User: What is the target?

Reply: It is a WXG100 family type VII secretion target from Haloechinothrix aidingensis, possibly one domain of the full protein.

User: The binder is an 83-residue minibinder. Where does it sit?

Target sequence: MADMHIDTDSVSSVAGQVEKIADAMPEALSGAVDEVDAVMSGNGWSDLAGELRRGLSDFVESYDLLTRQVTGFGEDLRACVASWNETESAHAEVFARYGEDL

Starting binder: SSFLELIEDFIDEQKEFWKELVEIIKEIKEKQEEDEDDDDDDDDDDAVELLEEIKEKLGKSHKRREKLLKELKKEVKEVKKLA

This is the structural model for those sequences.
Amino acid sequence: MADMHIDTDSVSSVAGQVEKIADAMPEALSGAVDEVDAVMSGNGWSDLAGELRRGLSDFVESYDLLTRQVTGFGEDLRACVASWNETESAHAEVFARYGEDL
Amino acid sequence: SSFLELIEDFIDEQKEFWKELVEIIKEIKEKQEEDEDDDDDDDDDDAVELLEEIKEKLGKSHKRREKLLKELKKEVKEVKKLA
Repeated sequence: MADMHIDTDSVSSVAGQVEKIADAMPEALSGAVDEVDAVMSGNGWSDLAGELRRGLSDFVESYDLLTRQVTGFGEDLRACVASWNETESAHAEVFARYGEDL
Repeated sequence: SSFLELIEDFIDEQKEFWKELVEIIKEIKEKQEEDEDDDDDDDDDDAVELLEEIKEKLGKSHKRREKLLKELKKEVKEVKKLA
């Protein structure tokens, strides 16, 4: 039980992967959002452009919310690692859920 | 974990979805700039149809994101029980 530093490294590695995922999520949109903005700024767009802009804005806002929740998940995993030495059953449960996915 | 794979697959899906969206928007732009056809009414209907396609795709993507968010909230609750 006291020799859980390898398992702690495994859960910390998962937390790091979650953080990298959260960092990559905005990049998945960045180039395409710029292209859409360029196309949408041209003349000739009617009331249809307004609806499209609203839909795209709602999409970006919803995606940012999800990004923040994924970030929070990584923080929660790190909090579990930090409290690891305080309960034996918490170590076993976290390891069973996440520790072998590496 | 399988949950992490779900999130990574979701990111790949969003990248492909966004590429598709950009291609449709570029098609609309090209039609507006290069439309030399005499069927003006048909061209307006084509642009509306493409915009409606984008709106439908955005709606499906919103539902997918909300489902993933619910699954993420469940995982957060399980992790907080252990902390």

Reply: Its two helices lie along a largely hydrophobic, helical surface, including the target's Ile21, Leu29, Val36, Leu48, Phe59, Leu66 and Phe73, and reach Trp45 in a target loop. All structures here are modelled, so every effect on binding is predicted rather than measured.

User: I'm deciding whether to order I7L+L51I. Does it bind better or worse than the start?

Reply: Better; predicted binding improves, making this the incumbent. In the binder's first helix, Leu7 keeps the target's Ile21 and adds Val70. In its second, Ile51 meets the target's Leu48 as leucine does. Both swaps change shape while preserving size and hydrophobicity, so a closer fit is plausible, though neither is tested alone.

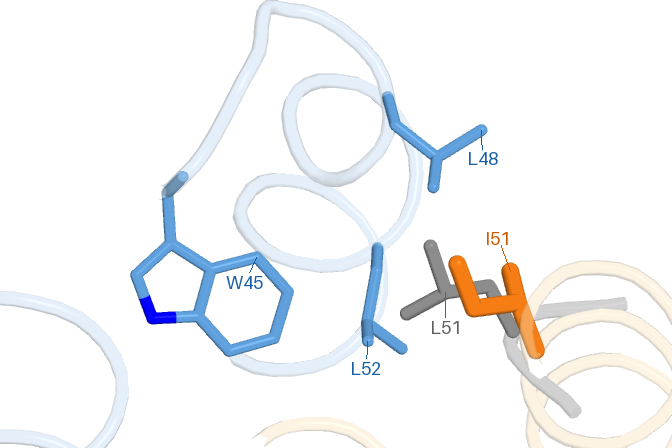
L51I beside the target's Trp45, Leu48 and Leu52, with the old side chain gray, the new one orange and target residues blue. These views use one predicted model apiece and draw its polar contacts as dashes; some don't hold up in repeat predictions, and the text doesn't count them.

User: Does D9E+F17N+I51L tend to improve or spoil binding?

Reply: It is predicted to spoil it. The binder's Phe17 rests against the target's Phe59, while the small, polar Asn17 finds no lasting partner. Binder position 9 stays off the interface, and Leu51 touches the target's Trp45 and Leu48. Losing aromatic packing or undoing Ile51 could be responsible.

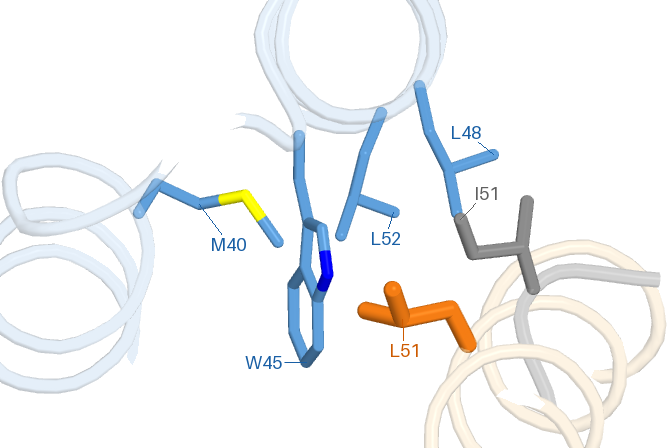
I51L with the target's Met40, Trp45, Leu48 and Leu52.

User: Can L4A+E75A out-bind the incumbent?

Reply: No, it falls short in the prediction. The binder's Leu4 leans on the target's Gln17, which alanine only grazes. Ala75 still touches the target's Phe73, but the binder's Val79 loses that ring, and other contacts with the target's Tyr63 and Leu66 disappear. Shortening both side chains may loosen this end of the interface.

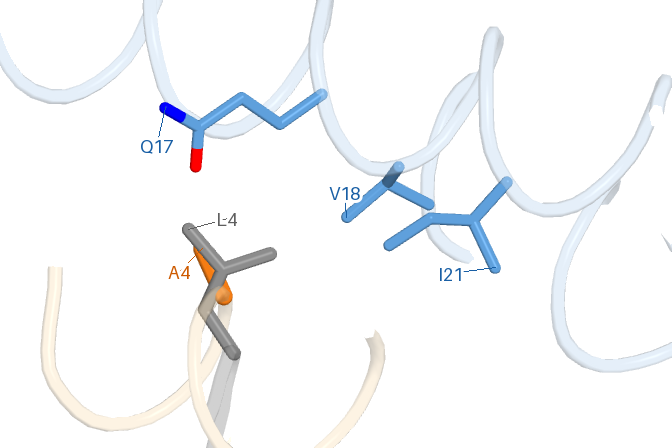
L4A near the target's Gln17, Val18 and Ile21.

User: Classify I25A+Q32E+V48E as affinity-enhancing, affinity-reducing or neutral.

Reply: Affinity-enhancing, by a large predicted margin, so all three swaps carry forward. The binder's Ala25 retains the target's Val36 and Val39 despite shrinking, and its Trp18 now reaches Val36 too. Binder position 32 shifts from the target's Trp45 to Asn43, while Glu48 keeps valine's contact with the target's Leu48. Less bulk might let the helices settle together, but the contacts don't single out a cause.

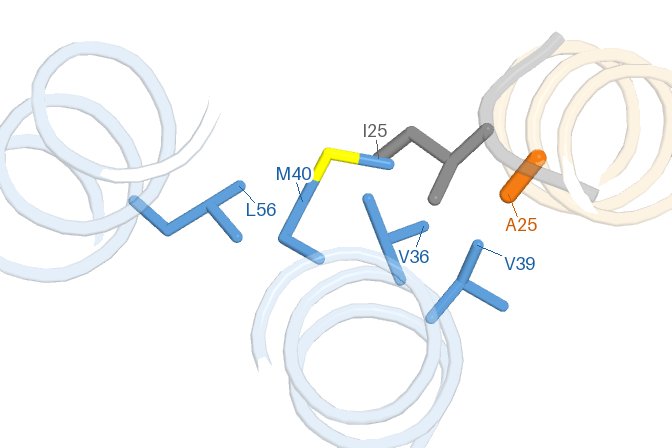
I25A facing the target's Val36, Val39, Met40 and Leu56.

User: Does W18M+K29R+E75N reduce affinity?

Reply: Yes, computed affinity decreases sharply. The binder's Trp18 spans the target's Leu29, Ala32, Val33, Val36, Leu56 and Phe59; the slimmer methionine gives up Val36 and Leu56. Arg29 engages the target's Val39, which lysine only brushes, and Asn75 stays on the target's Phe73 without glutamate's charge. Thinner packing is conspicuous, but that doesn't establish which swap causes the drop.

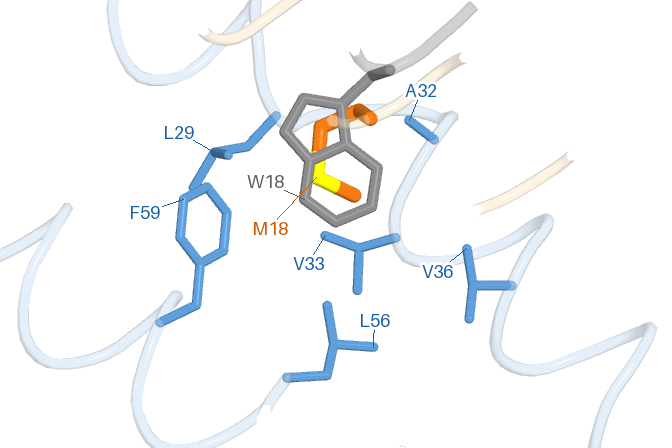
W18M among the target's Leu29, Ala32, Val33, Val36, Leu56 and Phe59.

User: Would F3W+L68N+K80R bind better or worse than the incumbent?

Reply: Far worse in the prediction, with no reliable bound arrangement to inspect. In the incumbent, the binder's Phe3 lies against the target's Phe73, while Leu68 and Lys80 skim the target's Leu66 and Asp76, respectively. Tryptophan might crowd the site, and asparagine is a poor helix former, but both explanations are conjecture.

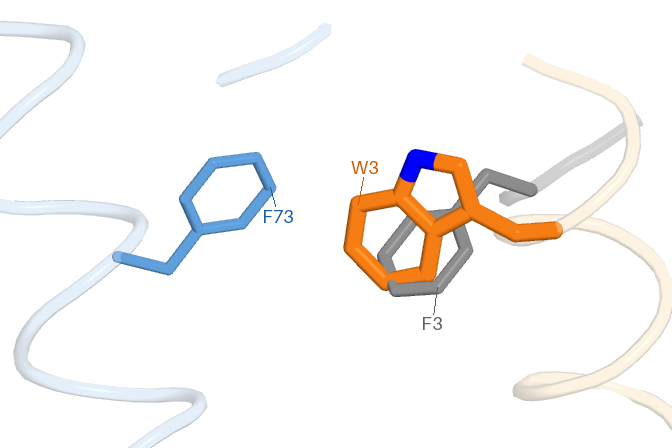
F3W beside the target's Phe73.

User: Is L4V+R65S+V76I likely to help or harm binding?

Reply: It is predicted to harm it. Shortening the binder's Leu4 to valine loses the target's Val14, keeping Gln17. The binder's Arg65 contacts the target's Phe59 and Leu66 and hydrogen-bonds to Ser62; serine hardly reaches them. Ile76 adds the target's Gln69 alongside Phe73, apparently too little to offset the shorter side chains.

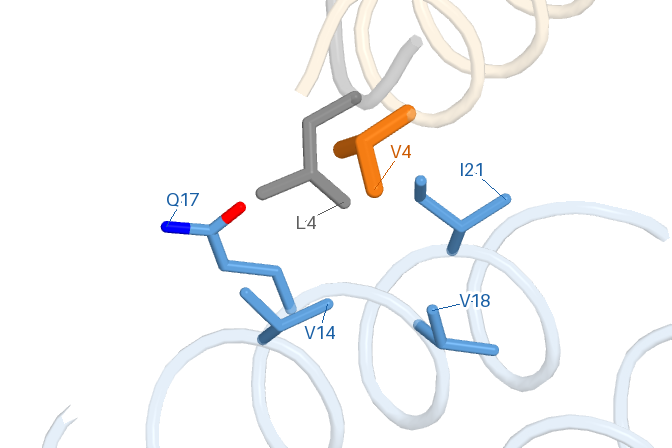
L4V with the target's Val14, Gln17, Val18 and Ile21.

User: Can L7I+E32Q+I51L beat the incumbent?

Reply: No, its predicted binding falls far short. These swaps restore starting residues, yet Ile7 still meets the target's Ile21, Gln32 hydrogen-bonds to the target's Asn43, and Leu51 adds the target's Met40 to Leu48 and Leu52. The binder's Leu58 does lose the target's Phe59, but the contacts explain little. At least one of the binder's Leu7, Glu32 and Ile51 seems to matter.

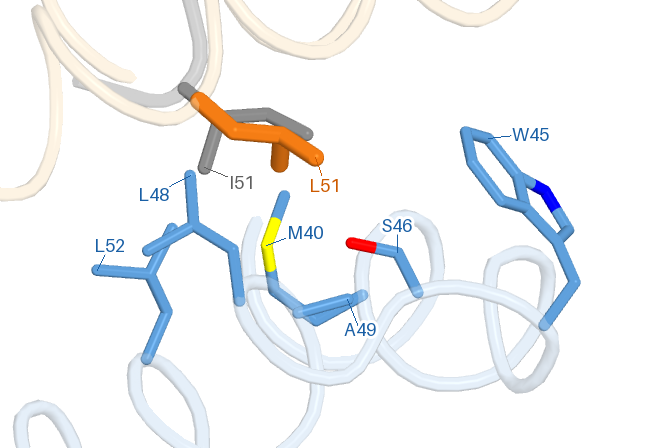
I51L near the target's Met40, Trp45, Leu48 and Leu52.

User: How would you classify V22L+L58A?

Reply: Strongly affinity-reducing, as modelled. The binder's Leu58 sits against the target's Leu56 and Phe59, and alanine reaches neither. Leu22, although larger than valine, loses the target's Ala32 and keeps only Glu35. Both swaps cost hydrophobic contact near the middle of the interface, a likely source of the decline.

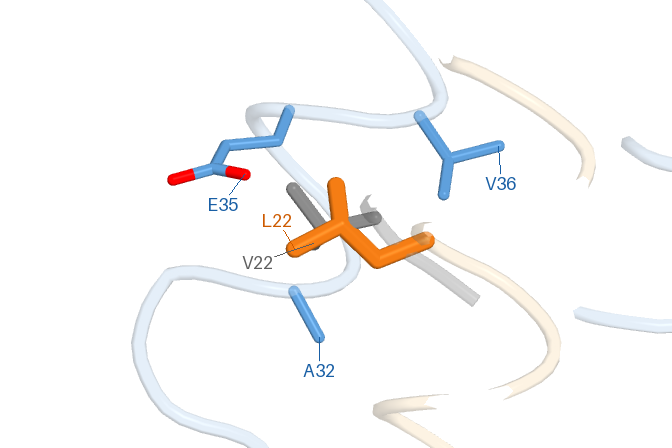
V22L opposite the target's Ala32, Glu35 and Val36.

User: Does L4Y+L69A lower affinity?

Reply: Yes, predicted affinity falls steeply, and no trustworthy pose emerges. In the incumbent, the binder's Leu4 meets the target's Val14 and Gln17, and its Leu69 meets the target's Leu66 and Gln69. Tyrosine may be too bulky for the first spot, or alanine too small for the second.

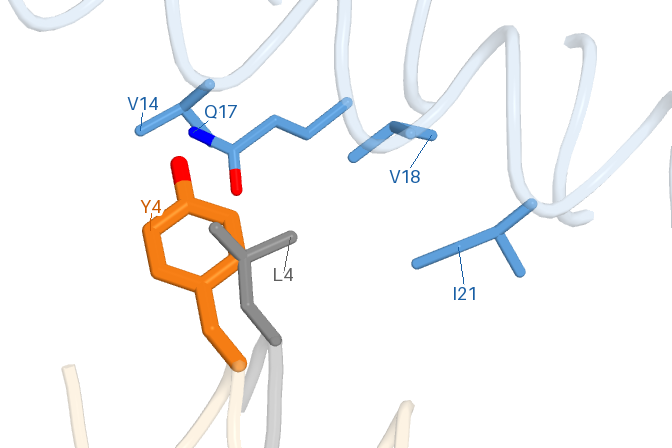
L4Y, laid onto the incumbent's pose, near the target's Val14, Gln17, Val18 and Ile21.

User: If I order E8W+A47I+K55M, should I expect better or worse binding?

Reply: Better; modelled binding improves, and this becomes the incumbent. The binder's Glu8 touches only the target's Ile21, whereas tryptophan covers Lys20, Ile21 and Ala24. Met55 trades lysine's salt bridge to the target's Glu51 for packing against Leu48, Glu51 and Leu52. Ile47 offers the target's Trp45 a larger nonpolar partner than alanine. Together they probably bury more hydrophobic surface.

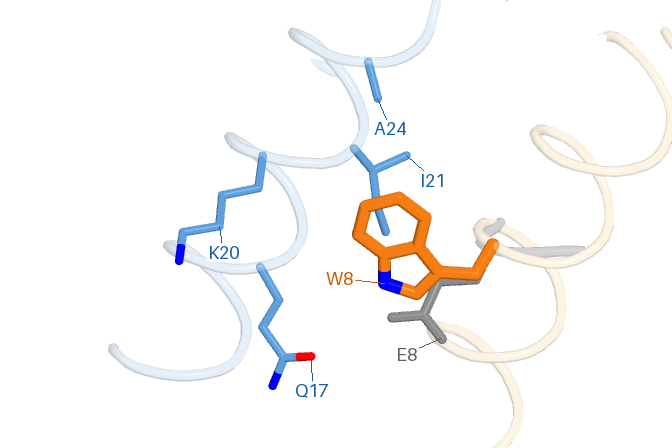
E8W alongside the target's Gln17, Lys20, Ile21 and Ala24.

User: Does K29R+V76I tend to improve binding or spoil it?

Reply: It seems to do neither in the prediction, so the incumbent stays. The binder's Lys29 has no regular partner, while arginine forms a salt bridge with the target's Glu35. Ile76 meets the target's Phe73 just as valine does. The new bridge may bring little because water competes for charged groups.

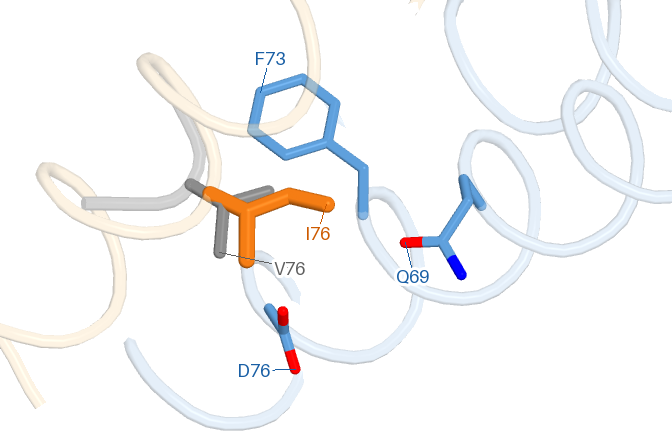
V76I near the target's Gln69, Phe73 and Asp76.

User: Can I11V+E49D+V76I out-bind the incumbent?

Reply: No, it is a predicted tie. The binder's Ile11 nestles against the target's Ile21, Ala24 and Met25, which valine touches only lightly. Binder position 49 remains off the interface, and Ile76 keeps the target's Phe73. A new hydrogen bond from the binder's Trp8 to the target's Gln17 may help compensate.

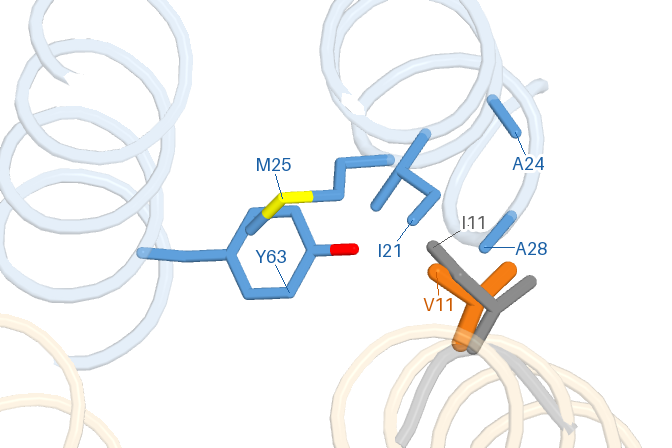
I11V among the target's Ile21, Ala24, Met25, Ala28 and Tyr63.

User: Is R65F+V76Q enhancing, reducing or neutral?

Reply: Affinity-reducing, by prediction. Phe65 keeps arginine's contacts with the target's Phe59, Tyr63 and Leu66, but touches Ser62 without hydrogen-bonding. Gln76 stays on the target's Phe73 and gains a hydrogen bond to Asp76. A rigid ring at binder position 65 may fit awkwardly, or a polar amide may suit Phe73 less than valine does.

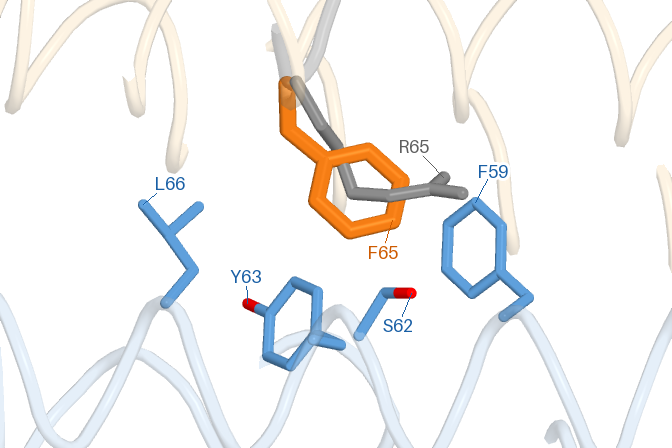
R65F with the target's Phe59, Ser62, Tyr63 and Leu66.

User: Does R65V+V76I reduce affinity?

Reply: No, computed affinity seems steady. The binder's Val65 contacts the target's Phe59, Ser62, Tyr63 and Leu66, and Ile76 remains on the target's Phe73. Arginine's charge and hydrogen bond therefore look dispensable. Its nonpolar stem may be the useful part, which valine could replace better than serine.

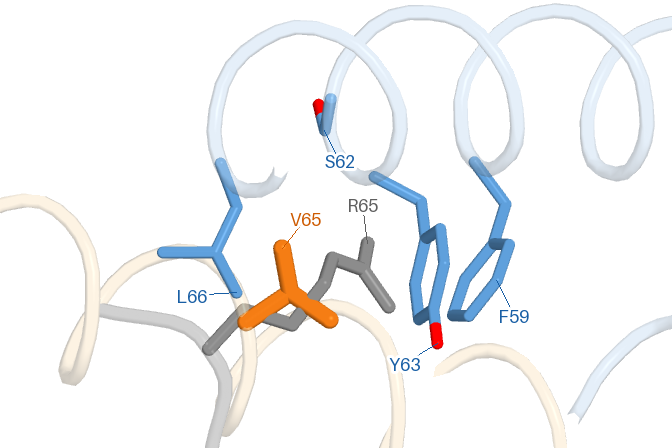
R65V facing the target's Phe59, Ser62, Tyr63 and Leu66.

User: Would F10L+V76E be a better or worse binder to order?

Reply: Worse; predicted binding drops. The binder's Phe10 contacts the target's Tyr63 and Leu66, while leucine leaves both for Met25. Glu76 abandons the target's Phe73 and sits close to the target's Asp76, pairing negative charges. Repulsion and lost aromatic packing are both plausible costs.

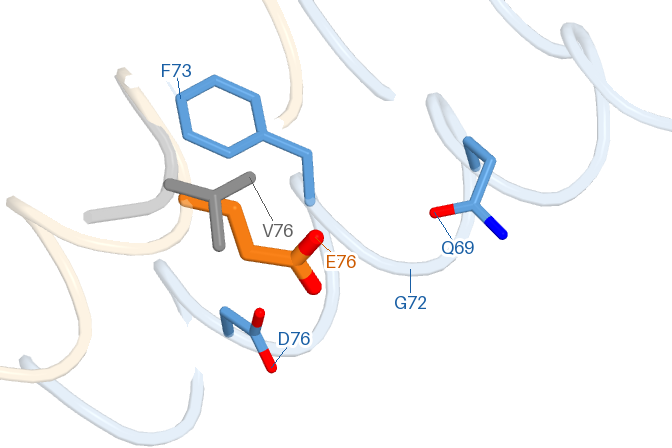
V76E beside the target's Gln69, Gly72, Phe73 and Asp76.

User: Does W18M+D44K improve or spoil binding?

Reply: Neither, according to the prediction. The binder's Met18 keeps the target's Leu29, Ala32 and Phe59 but loses Val33, Val36 and Leu56, while the binder's Phe17 regains Phe59. Lys44 touches the target's Trp45 as aspartate does. Methionine is thus tolerated in this setting, so the earlier drop with W18M may depend on its companion swaps or on that earlier incumbent.

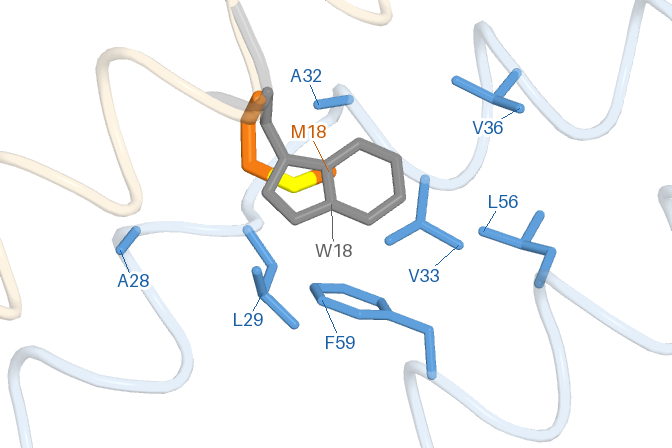
W18M with the target's Leu29, Ala32, Val33, Val36, Leu56 and Phe59.

User: Which design comes out best overall?

Reply: The incumbent from the E8W+A47I+K55M step, which also carries I7L+L51I and I25A+Q32E+V48E. It is predicted to bind far better than the start, with a confidently modelled interface.

Final binder: SSFLELLWDFIDEQKEFWKELVEIAKEIKEKEEEDEDDDDDDDDDDIEELIEEIMEKLGKSHKRREKLLKELKKEVKEVKKLA

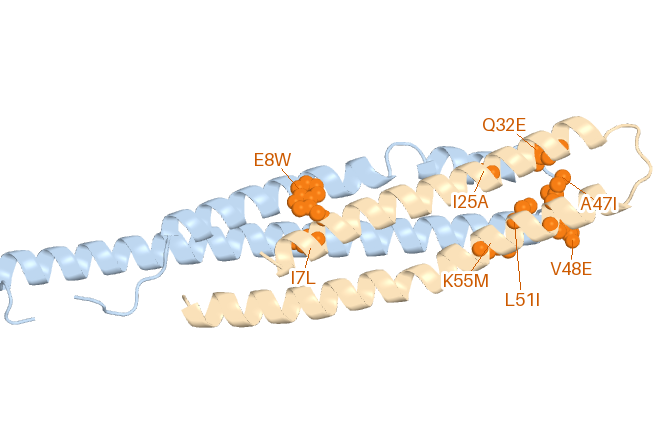
The final complex, with the target pale blue, the binder pale orange and side chains that differ from the start as orange spheres.

User: What does this target want from a binder?

Reply: The predictions favor well-fitted hydrophobic side chains along both binder helices, though the evidence comes from combined swaps. On the first helix, they favor leucines at 4 and 7 and tryptophan at 8 against the target's Val14 to Ala24 stretch, and phenylalanine at 10 against its Tyr63 and Leu66. Binder position 18 suits a large nonpolar residue, 22 a valine, and 25 a small alanine facing the target's Val36. Glutamates at binder positions 32 and 48 accompany the large predicted gain.

On the second helix, the binder's Ile47, Ile51 and Met55 cover the target's Trp45, Leu48 and Leu52. Its Leu58 and Leu69 meet the target's Phe59 and Leu66, respectively. Binder position 65 accepts arginine or valine, and 76 takes valine or isoleucine against the target's Phe73.

The predictions argue against trimming the binder's Leu4, Leu58 or Leu69, adding aromatic bulk at its positions 3, 4 or 65, or placing polar residues, especially acids, near the target's Phe73 and Asp76 through binder position 76. An extra salt bridge or hydrogen bond is no guarantee of a predicted gain.